Minibinder designs against a Paraburkholderia HEPN domain-containing protein

Target, a HEPN domain-containing protein from Paraburkholderia: MEKADGSRIDISRGYLHDARSEELSSSTRLSCAWEAMYFCCCEFAAGRGFGLDGLEHPDANVVGKLLRALSLSADESGLVEALFRWSSCRHSLLPEPCSIEEACAVAEHVLSQTVALLAPMKTRTM

Starting binder: SPPLSKEQREAKEEVVELLKRDYPDDADDILARVRKNSAIFHLIVNLGMGAHRIGGRSERAKQLLKDAIEEVLSL

Predicted complex (target, then binder):
Amino acid sequence: MEKADGSRIDISRGYLHDARSEELSSSTRLSCAWEAMYFCCCEFAAGRGFGLDGLEHPDANVVGKLLRALSLSADESGLVEALFRWSSCRHSLLPEPCSIEEACAVAEHVLSQTVALLAPMKTRTM
Amino acid sequence: SPPLSKEQREAKEEVVELLKRDYPDDADDILARVRKNSAIFHLIVNLGMGAHRIGGRSERAKQLLKDAIEEVLSL
Repeated sequence: MEKADGSRIDISRGYLHDARSEELSSSTRLSCAWEAMYFCCCEFAAGRGFGLDGLEHPDANVVGKLLRALSLSADESGLVEALFRWSSCRHSLLPEPCSIEEACAVAEHVLSQTVALLAPMKTRTM
Repeated sequence: SPPLSKEQREAKEEVVELLKRDYPDDADDILARVRKNSAIFHLIVNLGMGAHRIGGRSERAKQLLKDAIEEVLSL
């Protein structure tokens, strides 16, 4: 039902911009960095035909599938998973898993790799 | 700084309506302060876009909105 039309990537870029905004609190900026990657996961799921099934967030299986499809280092993949767990907690009092600089760097890398991963499939499908 | 797209305007309007519904005593003050802070304004637009795109309201998007509102109210 949902399709990979690039609009989630545009939303991801907007969140990455927010994550870099020095006027926002550090927890809001970290949450924005995760939201940028969350929408990459949603676009990946749509591009590969996984149903989101009304989930508010991609489940750990979809995050894991994205990480295996990307070319991230072990340290980068660990940050993505840490941000996923941190953002999934109902208590925003958990320790922040990394610096804002680290979160923004990995989010940008995830975004650029997701775009590259999905662009050839859209071009080739017709 | 760039003009909002049609989708962004509609998403912003959804957040404005949510503020008036869920924060009726503070909505005008919040909106006035949001207009003075472009970073919070941009975040509000993104929250609306995200909620619109996934067809519902995620708990994370709700928490980001609440955090942004608390930042505005603390000023």

All structures and binding effects here are computed, not measured.

1. The starting binder is the first reference, and p.Leu47Ile changes a residue resting against target Tyr15. Predicted effect: favorable for binding. Ile47 keeps that contact, while binder Arg60 trades a hydrogen bond to the target Ser87 backbone for a salt bridge with target Asp59. Isoleucine may fit the aromatic ring better, though the contacts do not settle this. This design becomes the reference.

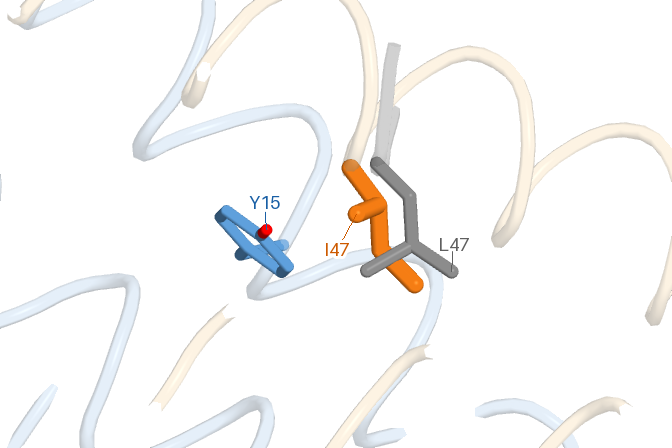
p.Leu47Ile beside target Tyr15, with the old side chain gray, the new one orange and the target blue. In every panel, a dashed line is a polar contact in that particular model; the text counts only contacts that most of the models share.

2. The change p.Leu64Phe replaces a leucine lying against target Thr28 and Ser31. Once it is in the sequence, predicted affinity is much lower. No reliable bound arrangement emerges, possibly because the ring is too bulky to sit against this target helix.

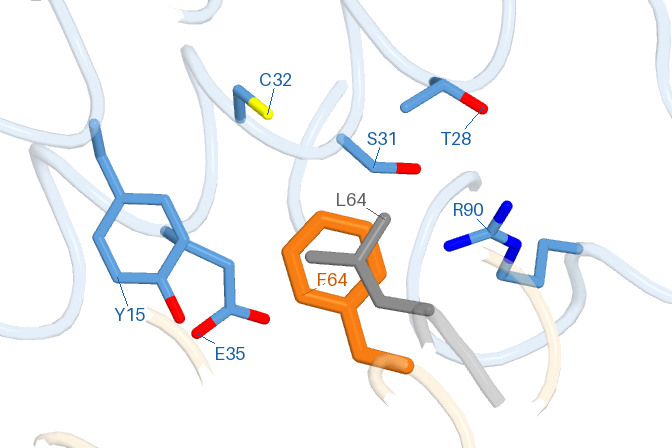
p.Leu64Phe among target Tyr15, Thr28, Ser31 and Glu35.

3. Binder Asn46, shortened by p.Asn46Ser, contacts target Gly14 and Tyr15. Engineered into the reference, the change is predicted to roughly preserve binding. Ser46 still touches Tyr15 and hydrogen-bonds to target Asp18, which may offset the lost Gly14 contact. The reference keeps Asn46.

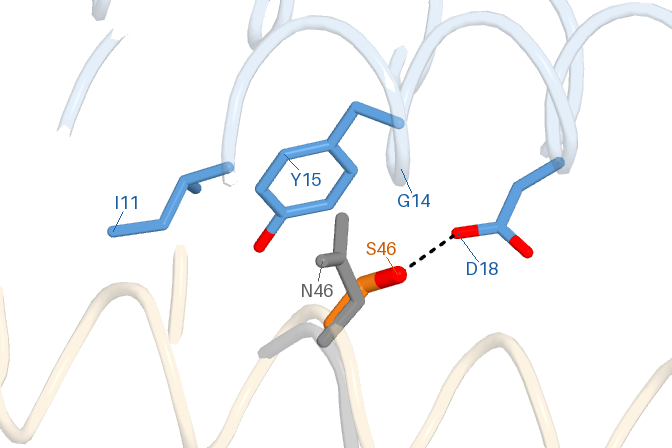
p.Asn46Ser with target Ile11, Gly14, Tyr15 and Asp18.

4. This design pairs p.Leu43Lys with p.Met49Val. Leu43 sits against target Asp18 and Leu24, and Met49 against target Ile11. Predicted effect: strongly unfavorable for binding. The binder cannot be placed with confidence. Burying a lysine may be costly, or valine may fall short of Ile11; neither change is tested alone.

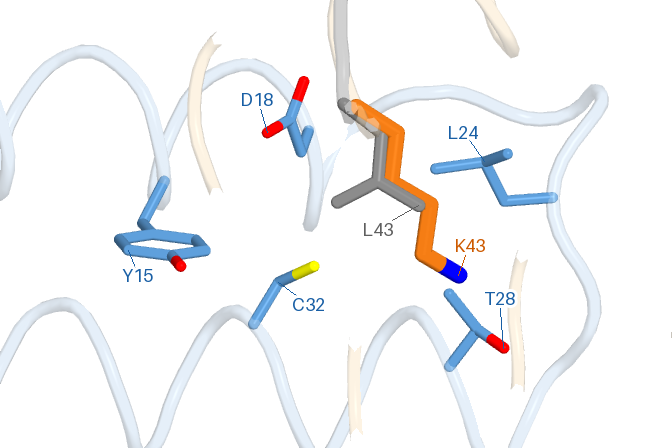
p.Leu43Lys laid onto the reference pose, near target Tyr15, Asp18 and Leu24.

5. The changes p.Gly50Tyr and p.Glu59Asp come together. Gly50 only grazes target Ile11 and Phe39, and binder Glu59 scarcely reaches target Arg90. With both in the sequence, expected affinity is far lower. The modelled complex is uncertain. A tyrosine could crowd the helices where glycine leaves room, although the shorter acid may also matter.

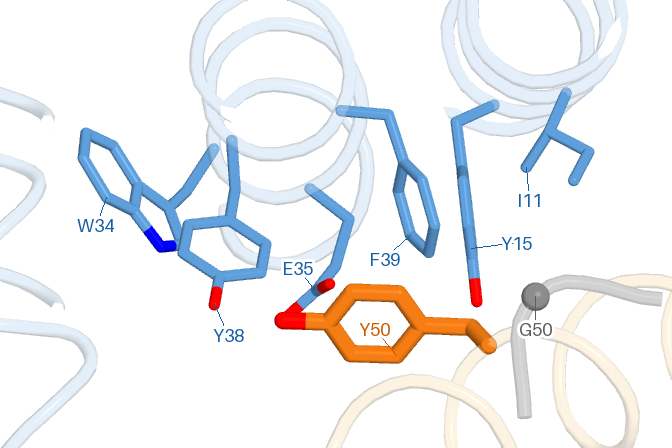
p.Gly50Tyr overlaid on the reference pose, with target Ile11, Tyr15, Tyr38 and Phe39.

6. In a binder loop, p.Asn37Arg replaces a residue in glancing contact with target Glu23. Built into the reference, it is predicted to loosen binding greatly. No dependable pose results. An arginine near a glutamate looks attractive, and the contacts do not explain the loss.

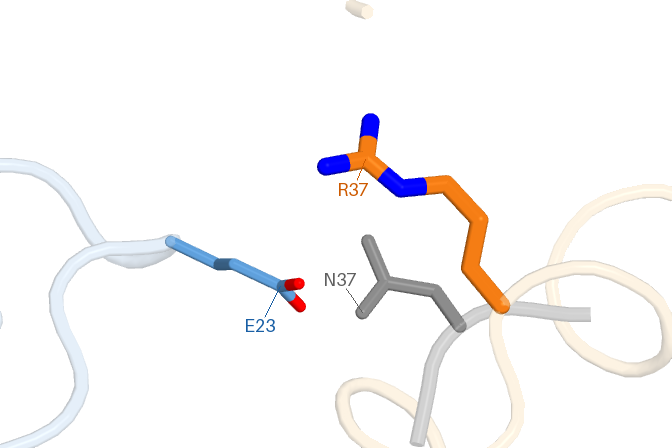
p.Asn37Arg on the reference pose, beside target Glu23.

7. The change p.Ile47Gln puts an amide where isoleucine meets target Tyr15. Computed effect: strongly unfavorable for binding. Gln47 nevertheless touches and hydrogen-bonds to Tyr15. Binder Asp67 gains a salt bridge with target Arg90, and binder Glu71 a hydrogen bond to the target Ser25 backbone. These gains may not repay the cost of stripping water from the amide.

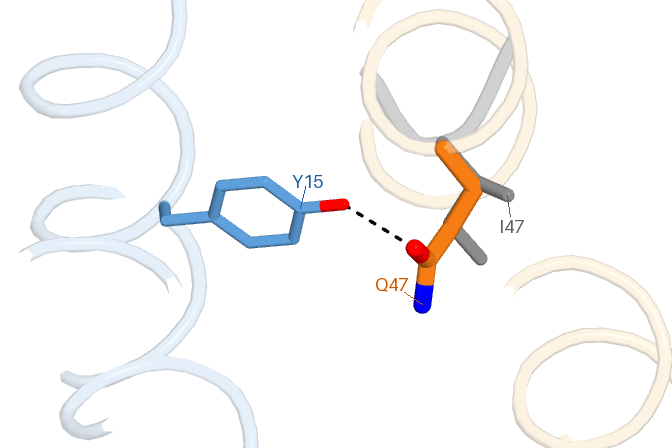
p.Ile47Gln beside target Tyr15.

8. With p.Asn46Val, a nonpolar residue replaces the asparagine against target Gly14 and Tyr15. Once it is present, predicted affinity is much lower. The binder has no well-defined placement. Since serine is tolerated, the site may need a hydrogen-bonding group or lack room for branching next to the backbone.

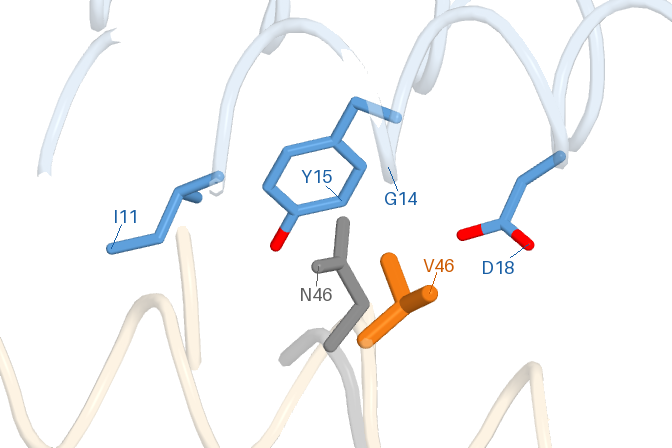
p.Asn46Val laid onto the reference pose, with target Gly14, Tyr15 and Asp18.

9. This design combines p.Arg60Glu and p.Leu64Ile. Arg60 forms salt bridges with target Glu35 and Asp59 and contacts target Trp34, Tyr38 and Ser87; Leu64 meets target Thr28 and Ser31. Introduced into the reference, the pair is predicted to weaken binding sharply. No trustworthy complex is obtained. Repulsion between Glu60 and the target's acids is plausible, but Ile64 may contribute.

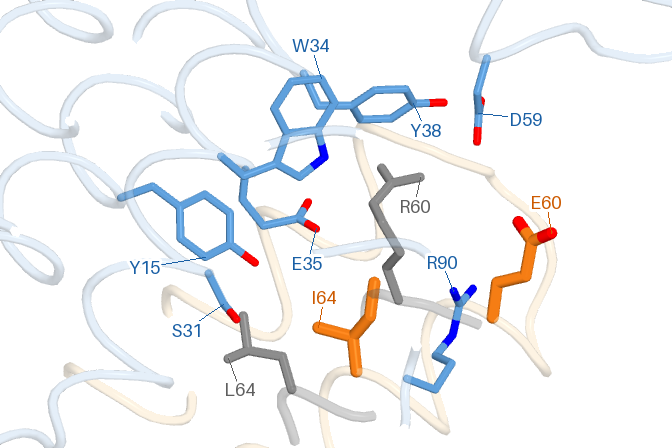
p.Arg60Glu and p.Leu64Ile on the reference pose, near target Ser31, Glu35, Tyr38 and Asp59.

10. The changes are p.Arg53Trp and p.Leu64Tyr. On the target, Arg53 pairs with Glu2 and Asp5, hydrogen-bonds to Ser7, and lies against Ile11 and the like-charged Arg8. Leu64 touches target Thr28 and Ser31. Predicted effect: strongly unfavorable for binding. The pose is unresolved. Lost salt bridges could be responsible, as could a ring at position 64, echoing design 2.

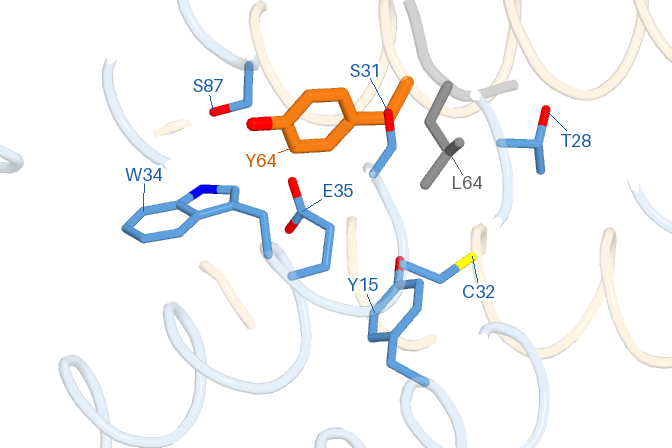
p.Leu64Tyr overlaid on the reference pose, among target Tyr15, Thr28, Ser31 and Glu35.

11. Here p.Ile47Thr and p.Met49Tyr replace residues touching target Tyr15 and Ile11, respectively. Once both are in the sequence, modelled affinity is far lower. New contacts cannot be assigned reliably. Threonine may offer too little nonpolar surface, or tyrosine may fit poorly where methionine can flex.

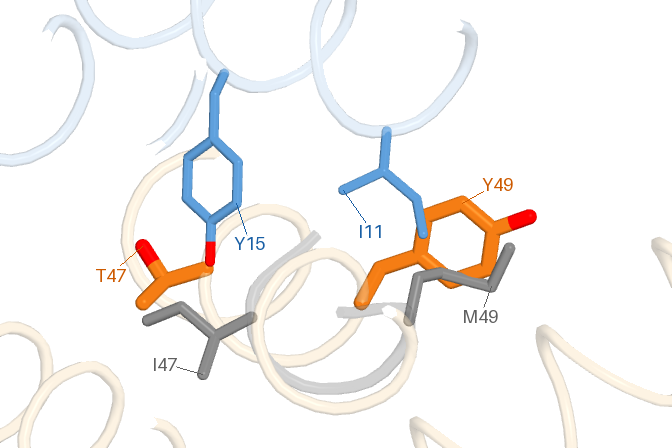
p.Ile47Thr and p.Met49Tyr on the reference pose, with target Ile11 and Tyr15.

12. This design joins p.Ile40Phe to p.Asn46Ser. Ile40 rests on target Leu24, and Asn46 on target Gly14 and Tyr15. Engineered into the reference, the pair is predicted to tighten binding. Phe40 stays on Leu24, and Ser46 touches Tyr15. Ser46 and the binder Leu43 backbone both hydrogen-bond to target Asp18, while binder Glu71 now contacts target Ser25 and bonds to its backbone. Serine alone is about neutral in design 3, so the gain probably involves the larger nonpolar surface of Phe40, alone or together with Ser46. Both changes enter the reference.

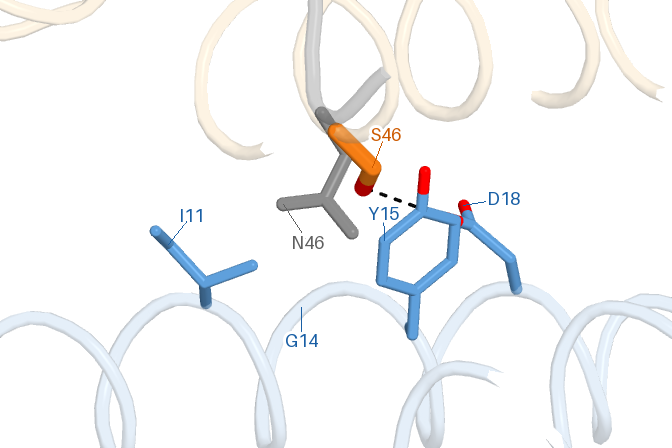
p.Asn46Ser among target Ile11, Gly14, Tyr15 and Asp18.

13. The change p.Ile54Glu puts an acid where isoleucine leans on target Phe39. Predicted effect: favorable for binding. Glu54 retains that contact and also touches and hydrogen-bonds to target Tyr38, though binder Ile47 loses contact with target Tyr15. Glutamate's methylene groups likely preserve packing while its tip adds a polar bond. This design becomes the reference.

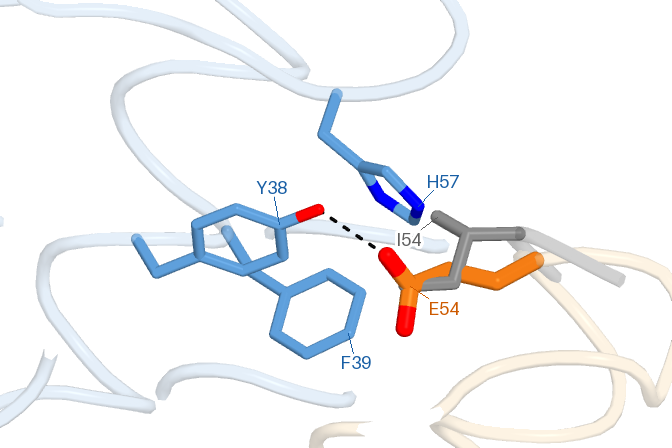
p.Ile54Glu with target Tyr38, Phe39 and His57.

14. The changes p.Leu43Met and p.Arg60Asn are made together. Leu43 contacts target Asp18 and Leu24; Arg60 now pairs with target Glu35 and lies against target Tyr38 and the like-charged Arg90. With both in place, predicted affinity is lower. Met43 keeps the same partners, Asn60 retains only Arg90, and binder Glu54 gains a salt bridge with target Arg8. Losing Glu35 and Tyr38 is a likely cause, though methionine may share responsibility.

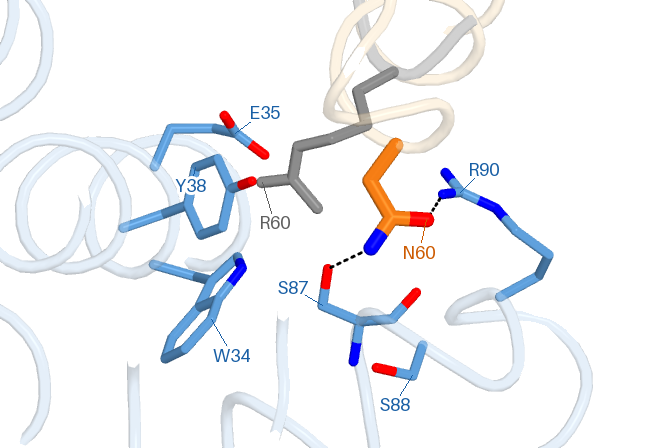
p.Arg60Asn near target Glu35, Tyr38 and Arg90.

15. The change p.Ser46Val replaces the serine that touches target Tyr15 and hydrogen-bonds to target Asp18. Built into the reference, it is predicted to loosen binding greatly. No convincing bound arrangement appears. As in design 8, valine's branched shape or missing polar group may be the reason.

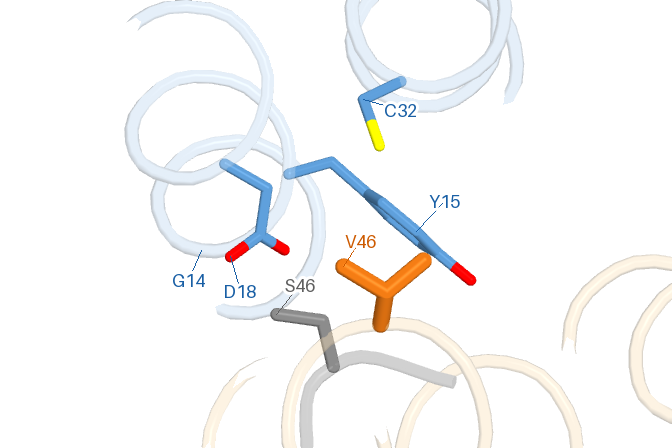
p.Ser46Val laid onto the reference pose, with target Gly14, Tyr15 and Asp18.

16. This design carries p.His42Asn and p.Ala51Leu. His42 sits against target Gly14 and His17 and hydrogen-bonds to target Asp18; Ala51 has no consistent target contact. Once both changes are in the sequence, predicted affinity is higher. Asn42 only brushes His17 and Asp18, Leu51 finds no regular partner, and binder Ile47 regains target Tyr15. The helix may settle differently, but the contacts do not clearly explain the gain or assign it to either change. Both are kept.

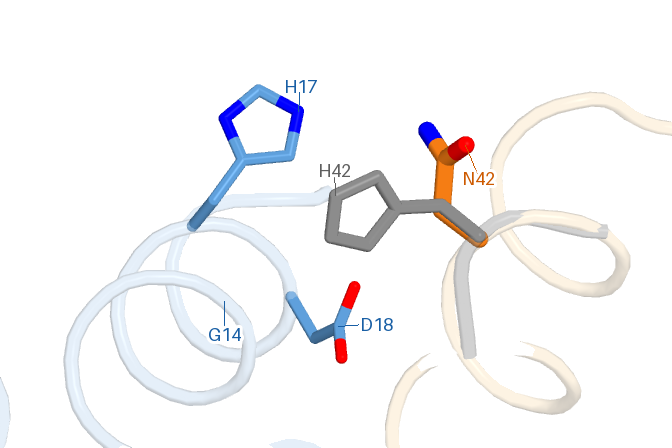
p.His42Asn beside target Gly14, His17 and Asp18.

Design 16 is the best overall, with a confidently modelled interface and far better predicted binding than the start. It carries p.Ile40Phe, p.His42Asn, p.Asn46Ser, p.Leu47Ile, p.Ala51Leu and p.Ile54Glu.

Final binder: SPPLSKEQREAKEEVVELLKRDYPDDADDILARVRKNSAFFNLIVSIGMGLHREGGRSERAKQLLKDAIEEVLSL

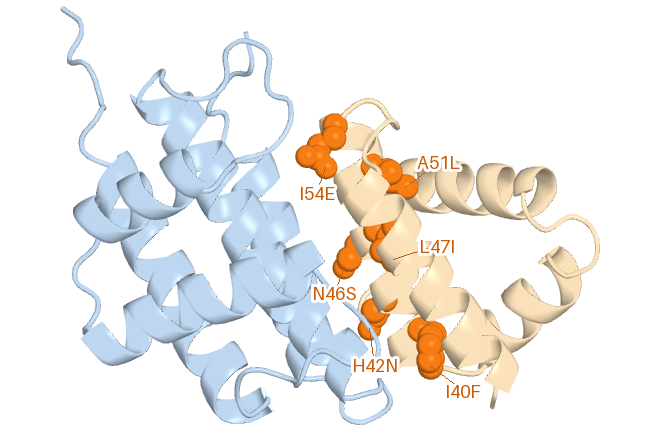
The final complex, with the target pale blue, the binder pale orange and side chains that differ from the start as orange spheres.

The predictions favor a nonpolar strip along the binder's third helix: Phe40 and Leu43 on target Leu24, Ile47 on target Tyr15, and Met49 on target Ile11. Within it, position 46 suits a small polar residue, such as serine bonding to target Asp18. On the fourth helix, leucine is preferred at 64, where it ends up against target Tyr15 and Glu35.

Around this core, the favored binder places charges. Arg53 meets target Glu2 and Asp5, Glu54 target Tyr38, Arg60 target Glu35, Asp67 target Arg90, and Glu71 target Ser25 and Thr28. Positions 67 and 71 are untested.

The predictions argue against valine at binder position 46, glutamine at 47, phenylalanine at 64 and arginine at 37. Less certainly, because the evidence comes from paired changes, they also disfavor lysine at 43, a bulky residue at 50, and replacing Met49, Arg53 or Arg60.